Client: How can a small protein cover an oily patch while accommodating the charged side chains around it? That is the problem at this site on the Antitoxin SocA-like Panacea domain-containing protein from Mycoplasmopsis pullorum.

The target sequence is: MMTLREVSYSFQDLSIKLYDTKITLKKLSYLTYFYVKSYVLDYDLWPFPVAMKMNVDDFVITKLKSFYGLDNARRFKIKDPIEMKRVYSIFEEYGLWTEEALLEEIRREPWYTKISHLKSTNGLYYHVSKFDIKNALESQSTPEEIVPLYFIDDDEYTY

The starting minibinder, 81 residues long, is: SLEEELKKFTLEELEDYLALDQLFLVLHSGRIARFKATSDPDDEEDRATLATLENGAGTIKTYIVYAKKAIPEKIREDANQ

Consultant: Burying hydrocarbon is generally favorable, but taking water away from a charge is costly unless it finds a partner. This binder meets the site mainly with its second and third helices. All the structures and outcomes we discuss are computed predictions, plausible but unconfirmed by measurement. Each trial is compared with the template, meaning the best design so far.

Client: What does Glu54Gln do in the binder's third helix?

Consultant: Predicted binding is about the same, so the template stays. Neither side chain keeps in contact with the target, which probably explains why removing the charge matters little.

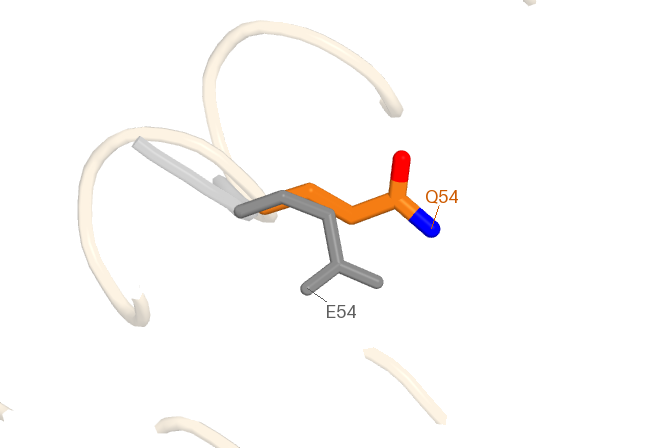
Glu54Gln is shown with the old side chain gray and the new one orange; target residues, blue in other close-ups, are too distant to appear. Dashes in these pictures mark polar contacts in a single prediction; the text goes by what most predictions agree on, which may be fewer bonds.

Client: And Glu12Leu, in the second helix?

Consultant: Again the predicted affinity hardly moves, and the edit is left behind. The glutamate only grazes target Lys77, and leucine finds no lasting partner, so little is lost or gained.

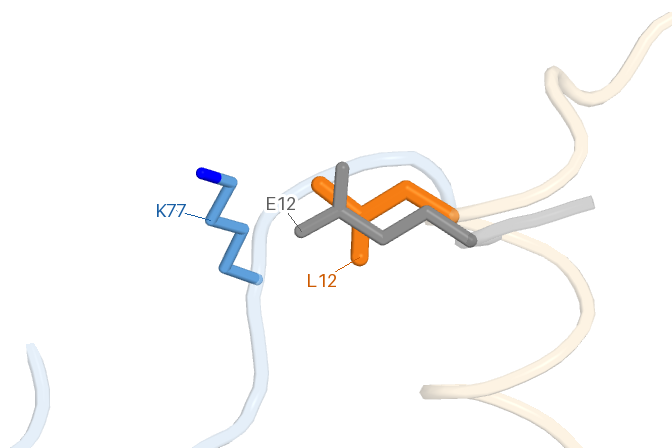
Glu12Leu is shown with target Lys77.

Client: What about a longer side chain on that helix, Ala19Met?

Consultant: It is predicted to bind about as tightly as the template, which keeps its alanine. Methionine just reaches target Ile78, where alanine has no stable contact. Elsewhere, binder Glu13 gains a salt bridge to target Arg75 and binder Tyr17 settles against target Lys17, without evident benefit.

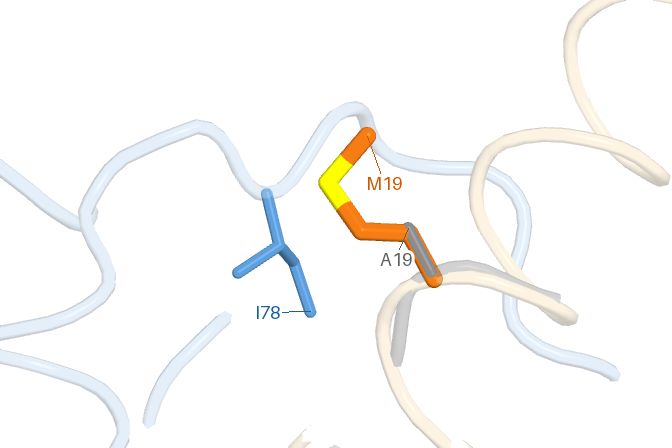
Ala19Met is shown with target Ile78.

Client: How does Leu27Met fare, further along the helix?

Consultant: There is no real change in predicted binding, so leucine stays. Both side chains rest against target Lys85 and Tyr88, suggesting that either can cover this spot. Binder Leu23 also picks up contact with that lysine.

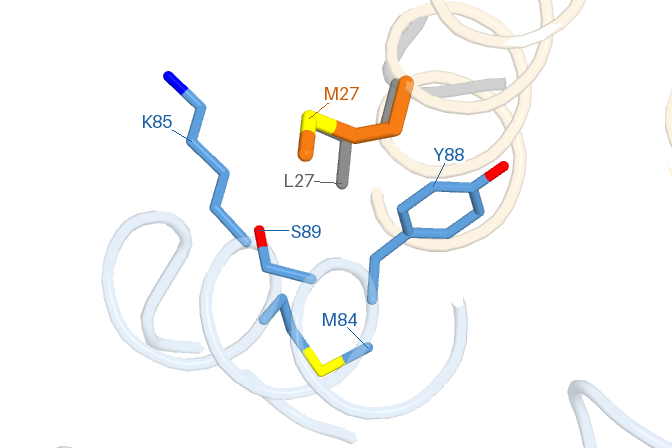
Leu27Met is shown with target Met84, Lys85, Tyr88 and Ser89.

Client: One helical turn on, what happens with Arg31Phe?

Consultant: This design is predicted to bind more tightly and becomes the template. Arginine hydrogen-bonds to target Tyr19 and forms a salt bridge with target Glu92. Phenylalanine gives up those bonds but still lies against Glu92, while binder Leu53 gains contact with Tyr19. Perhaps arginine's bonds do not repay the cost of shedding its water, and nonpolar packing is the better bargain.

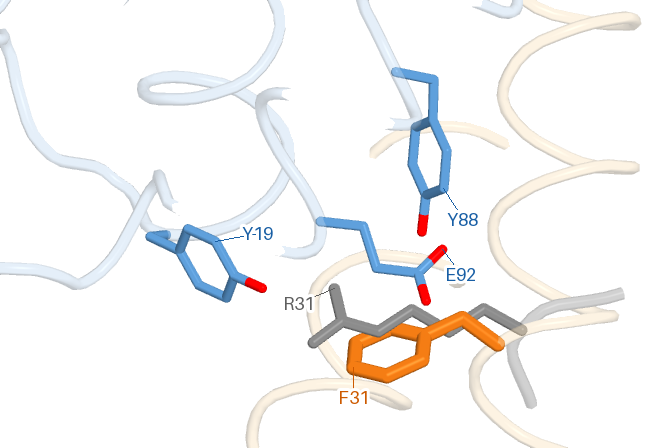
Arg31Phe is shown with target Tyr19, Tyr88 and Glu92.

Client: Suppose Phe9Tyr, Glu12Lys and Leu23Tyr come together?

Consultant: The combination is predicted to bind more weakly, and none of it is kept. In the loop before the binder's second helix, Tyr9 only brushes target Arg74, which phenylalanine leans on. Binder Glu12 has a salt bridge to target Lys77 in this template, and lysine forfeits it. Binder Tyr23 retains leucine's contacts with target Pro81 and Met84, reaches target Lys85 and hydrogen-bonds to the Pro81 backbone. The losses may outweigh these gains, but no edit can be singled out.

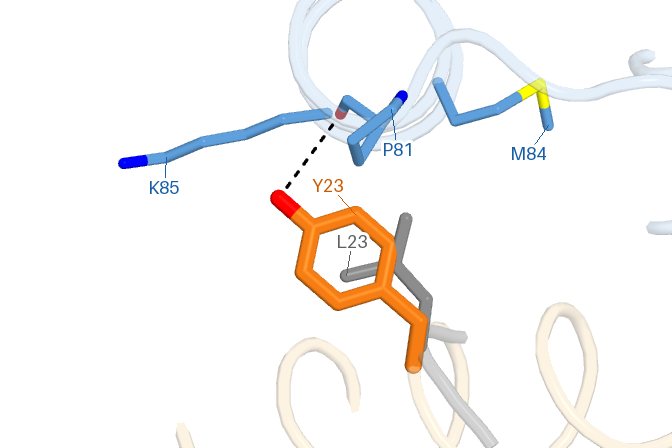
Leu23Tyr is shown with target Pro81, Met84 and Lys85.

Client: What about Thr52Tyr, on the third helix?

Consultant: It is predicted to bind more weakly, so threonine remains. Both touch target Tyr19, and tyrosine adds a hydrogen bond to that residue's backbone and contact with target Leu96. However, binder Phe24 loses contact with target Tyr88. The larger ring may gain locally while unsettling the fit elsewhere.

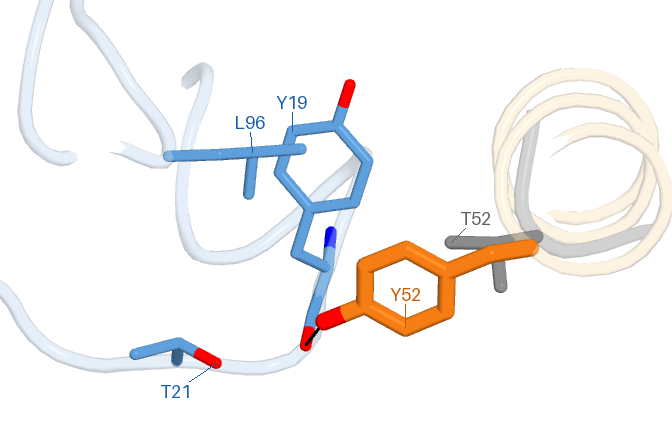
Thr52Tyr is shown with target Tyr19, Thr21 and Leu96.

Client: Asp21Glu lengthens an acid on the second helix. What follows?

Consultant: The binder is predicted to bind more tightly, and the edit enters the template. Either acid forms a salt bridge with target Lys17 while sitting near the like charge of target Asp13, but glutamate also nestles against the lysine. Its extra methylene may improve the fit in this setting. Other contacts shift too: binder Glu13 meets target Lys77, binder Glu12 loses its bridge to that lysine, and binder Phe9 leaves target Arg74.

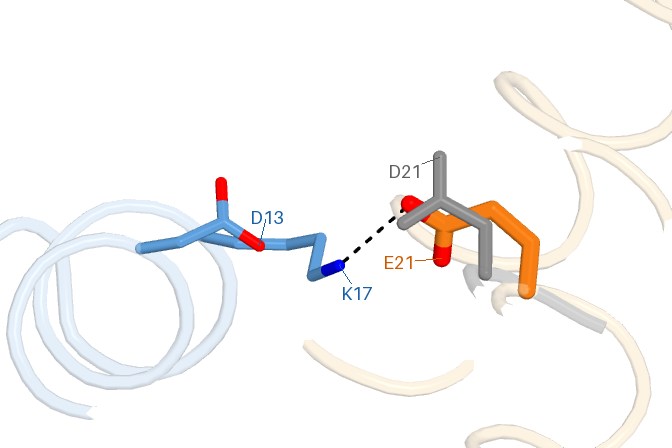
Asp21Glu is shown with target Asp13 and Lys17.

Client: And Phe24Ile, on the same face?

Consultant: With isoleucine the design is predicted to bind more tightly, giving a new template. Both side chains contact target Leu14, Met84 and Tyr88, so the local partners do not explain it. A smaller residue might let the binder seat differently: binder Leu2 and Tyr17 now touch target Arg74 and binder Glu5 forms a salt bridge with it, although binder Glu13 parts from target Lys77.

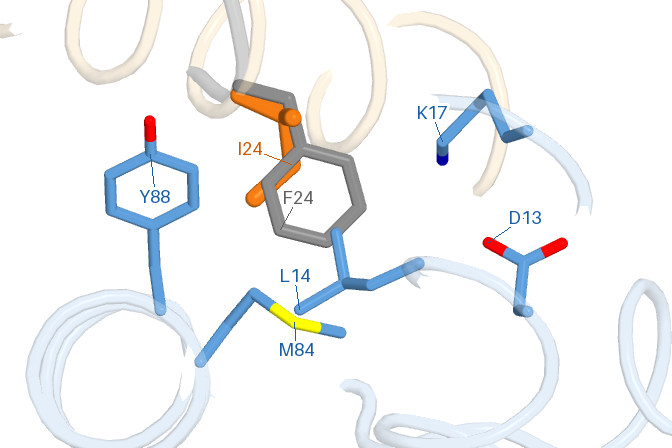
Phe24Ile is shown with target Asp13, Leu14, Lys17, Met84 and Tyr88.

Client: What comes of combining Phe9Trp, Tyr17Glu and Tyr63Glu?

Consultant: That variant is predicted to bind more tightly, and all three edits join the template. Binder Trp9 lies against target Arg74 and Arg75, as phenylalanine does. On the binder's second helix, Tyr17 touches target Arg74 and Lys77 and hydrogen-bonds to the arginine, whereas Glu17 forms salt bridges with both and with target Lys17.

On the third helix, binder Glu63 keeps tyrosine's contact with target Lys17 and trades a hydrogen bond to target Arg74 for salt bridges to both. Binder Glu21 also pairs with that arginine, while binder Glu5 leaves it to hydrogen-bond with target Asn72. Matching acids to this basic cluster is a likely explanation, though the trial cannot divide the credit.

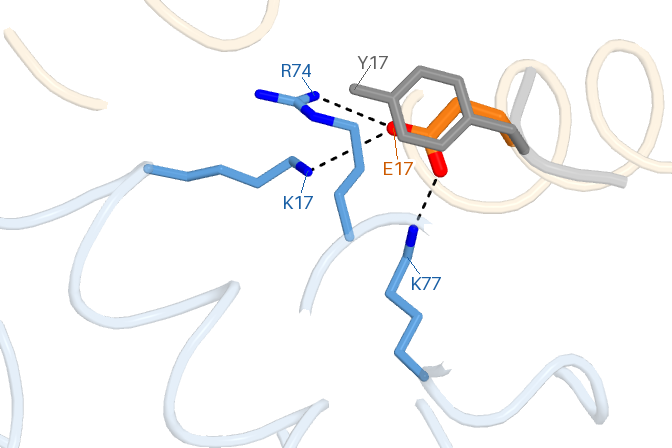
Tyr17Glu is shown with target Lys17, Arg74 and Lys77.

Client: What does Gly56Trp do in the third helix?

Consultant: It is predicted to bind far more weakly, and glycine stays. Glycine only skims target Lys17 and Leu18, while tryptophan presses on both and on target Leu14, Tyr88 and Phe91. Meanwhile binder Leu23 loses target Met84, binder Ile24 exchanges target Leu14 for Tyr88, and binder Glu5 loses its hydrogen bond. The bulky ring probably acts as a wedge between closely fitted surfaces.

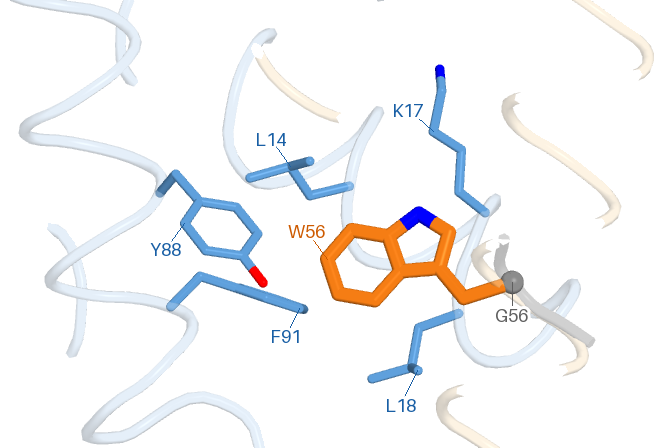
Gly56Trp is shown with target Leu14, Lys17, Leu18, Tyr88 and Phe91.

Client: How about Trp9Tyr, Glu21Asp and Ile60Thr together?

Consultant: Predicted binding is essentially level, and the template stands. Binder Tyr9 keeps target Arg75 and binder Asp21 keeps target Lys17, but both lose target Arg74. On the third helix, Thr60 scarcely reaches target Lys17 and Leu18, which isoleucine covers. New contacts may compensate, including a salt bridge from binder Glu5 to target Arg74 and a backbone hydrogen bond between binder Lys8 and target Arg75. The advantage of glutamate at binder position 21 may therefore depend on its surroundings.

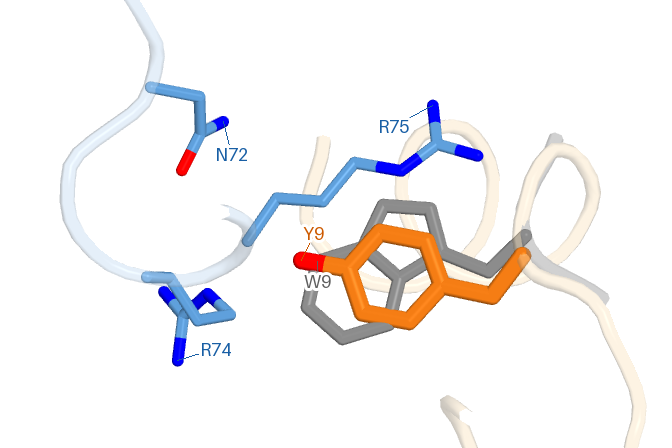
Trp9Tyr is shown with target Asn72, Arg74 and Arg75.

Client: And Leu20Gln, His28Gly and Phe31Gln, all on the second helix?

Consultant: This set is predicted to bind far more weakly and is dropped. In the template, Leu20 covers target Lys79 and Met84, His28 sits against target Leu18 and Tyr88, and Phe31 meets target Glu92. The variant cannot be placed reliably on the target, so its contacts are unknown. It plausibly loses too much packing surface, and glycine may loosen the helix, but the individual effects cannot be separated.

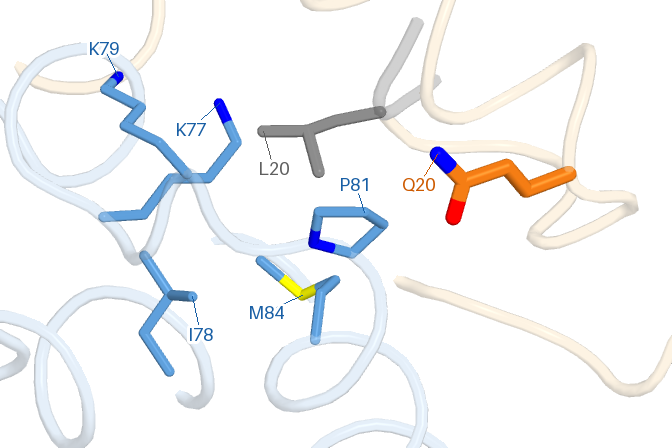
Leu20Gln is shown with target Lys77, Ile78, Lys79, Pro81 and Met84, with the variant overlaid on the template's pose.

Client: What happens with Leu2Ile, Glu5Asp and Glu13Gln?

Consultant: The result is predicted to bind more weakly, leaving the template unchanged. On the binder's first helix, Ile2 preserves contact with target Arg74, but the shorter Asp5 loses the hydrogen bond to target Asn72. On the second, neutral Gln13 gives up a salt bridge to target Arg75. Binder Trp9 and Glu17 also lose target Arg74, although binder Asp16 gains a bridge to target Lys79. A looser polar network may be responsible, with no single edit isolated.

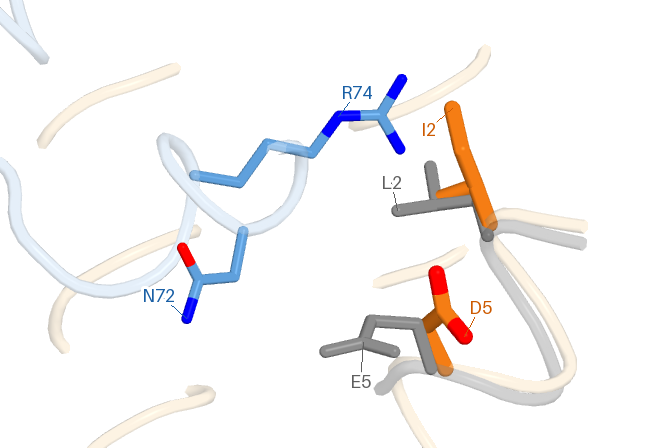
Leu2Ile and Glu5Asp are shown with target Asn72 and Arg74.

Client: What about His28Leu alone?

Consultant: The leucine version is predicted to bind more weakly, so histidine is retained. Leucine still touches target Leu18 but loses histidine's packing and hydrogen bond with target Tyr88. Binder Thr59 and Ile60 also come away from target Lys17, and Ile60 from target Leu18. This spot seems to suit a ring that can both pack and bond to a tyrosine hydroxyl.

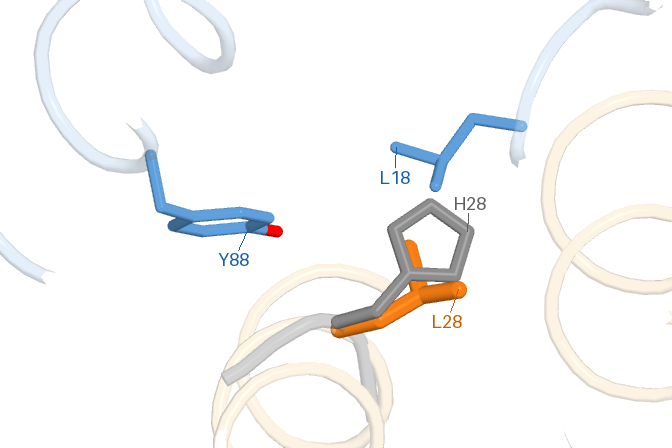
His28Leu is shown with target Leu18 and Tyr88.

Client: How does Glu17Lys turn out?

Consultant: It is predicted to bind more weakly and is not adopted. The salt bridges to target Lys17, Arg74 and Lys77 disappear, and the binder's new lysine sits near the positive charge of target Lys17. Binder Leu2, Glu5 and Trp9 lose contacts as well. Attraction apparently gives way to repulsion, which supports an acid here.

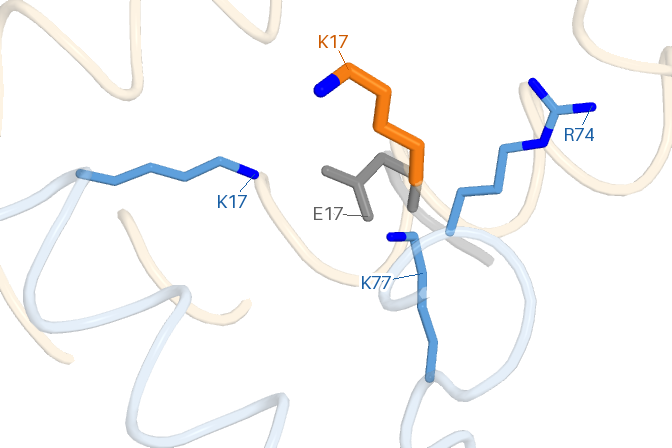
Binder Glu17Lys is shown with target Lys17, Arg74 and Lys77.

Client: And Glu5Lys, on the first helix?

Consultant: This too is predicted to bind more weakly, so glutamate stays. Lysine loses the hydrogen bond to target Asn72 and finds no steady partner. Binder Leu2 and Glu17 stop packing against target Arg74, and binder Trp9 trades target Arg75 for Lys77. Despite gains such as a salt bridge from binder Glu12 to target Lys79, the lost bond and added positive charge may disturb this edge of the interface.

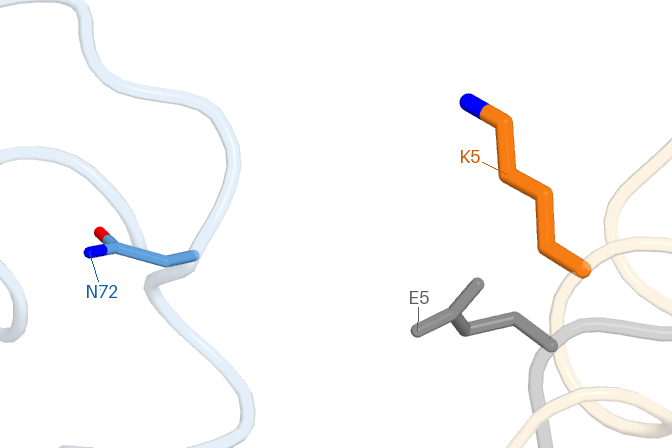
Glu5Lys is shown with target Asn72.

Client: Which design is best overall?

Consultant: The template carrying Phe9Trp, Tyr17Glu, Asp21Glu, Phe24Ile, Arg31Phe and Tyr63Glu. It is predicted to bind far more tightly than the starting design, with a confidently modelled interface.

Its sequence is: SLEEELKKWTLEELEDELALEQLILVLHSGFIARFKATSDPDDEEDRATLATLENGAGTIKTEIVYAKKAIPEKIREDANQ

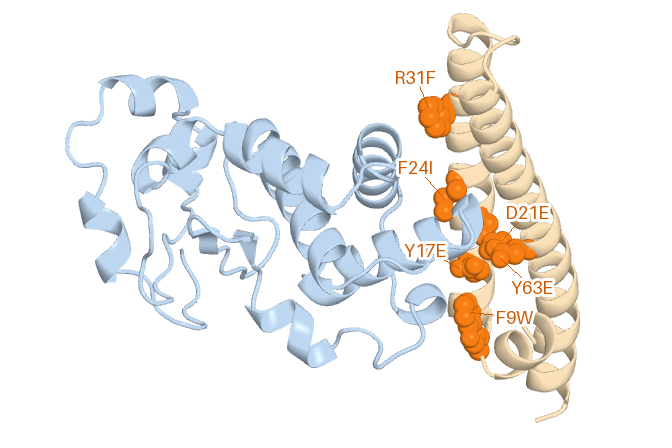
The whole final complex is shown with the target pale blue, the binder pale orange and the side chains that differ from the start as orange spheres.

Client: So what does this target want from a binder?

Consultant: The predictions favor a fitted nonpolar face bordered by acids. Binder Leu20, Leu23, Ile24 and Leu27 cover the patch around target Leu14, Pro81, Met84 and Tyr88, with methionine tolerated at position 27. Binder His28 supplies a hydrogen-bonding ring, and phenylalanine is preferred to arginine at position 31, while binder Arg34 pairs with target Glu92.

They also favor glutamates at binder positions 17, 21 and 63, facing the cluster of target Lys17, Arg74 and Lys77. Alongside, binder Glu5 reaches target Asn72, and an aromatic residue at binder position 9 lies against target Arg74 and Arg75.

They disfavor lysine at binder positions 5 and 17, bulky rings at 52 and 56, and stripping the packing side chains from 20, 28 and 31 together. Added contacts at one position are no assurance of tighter predicted binding when neighboring residues lose their fit.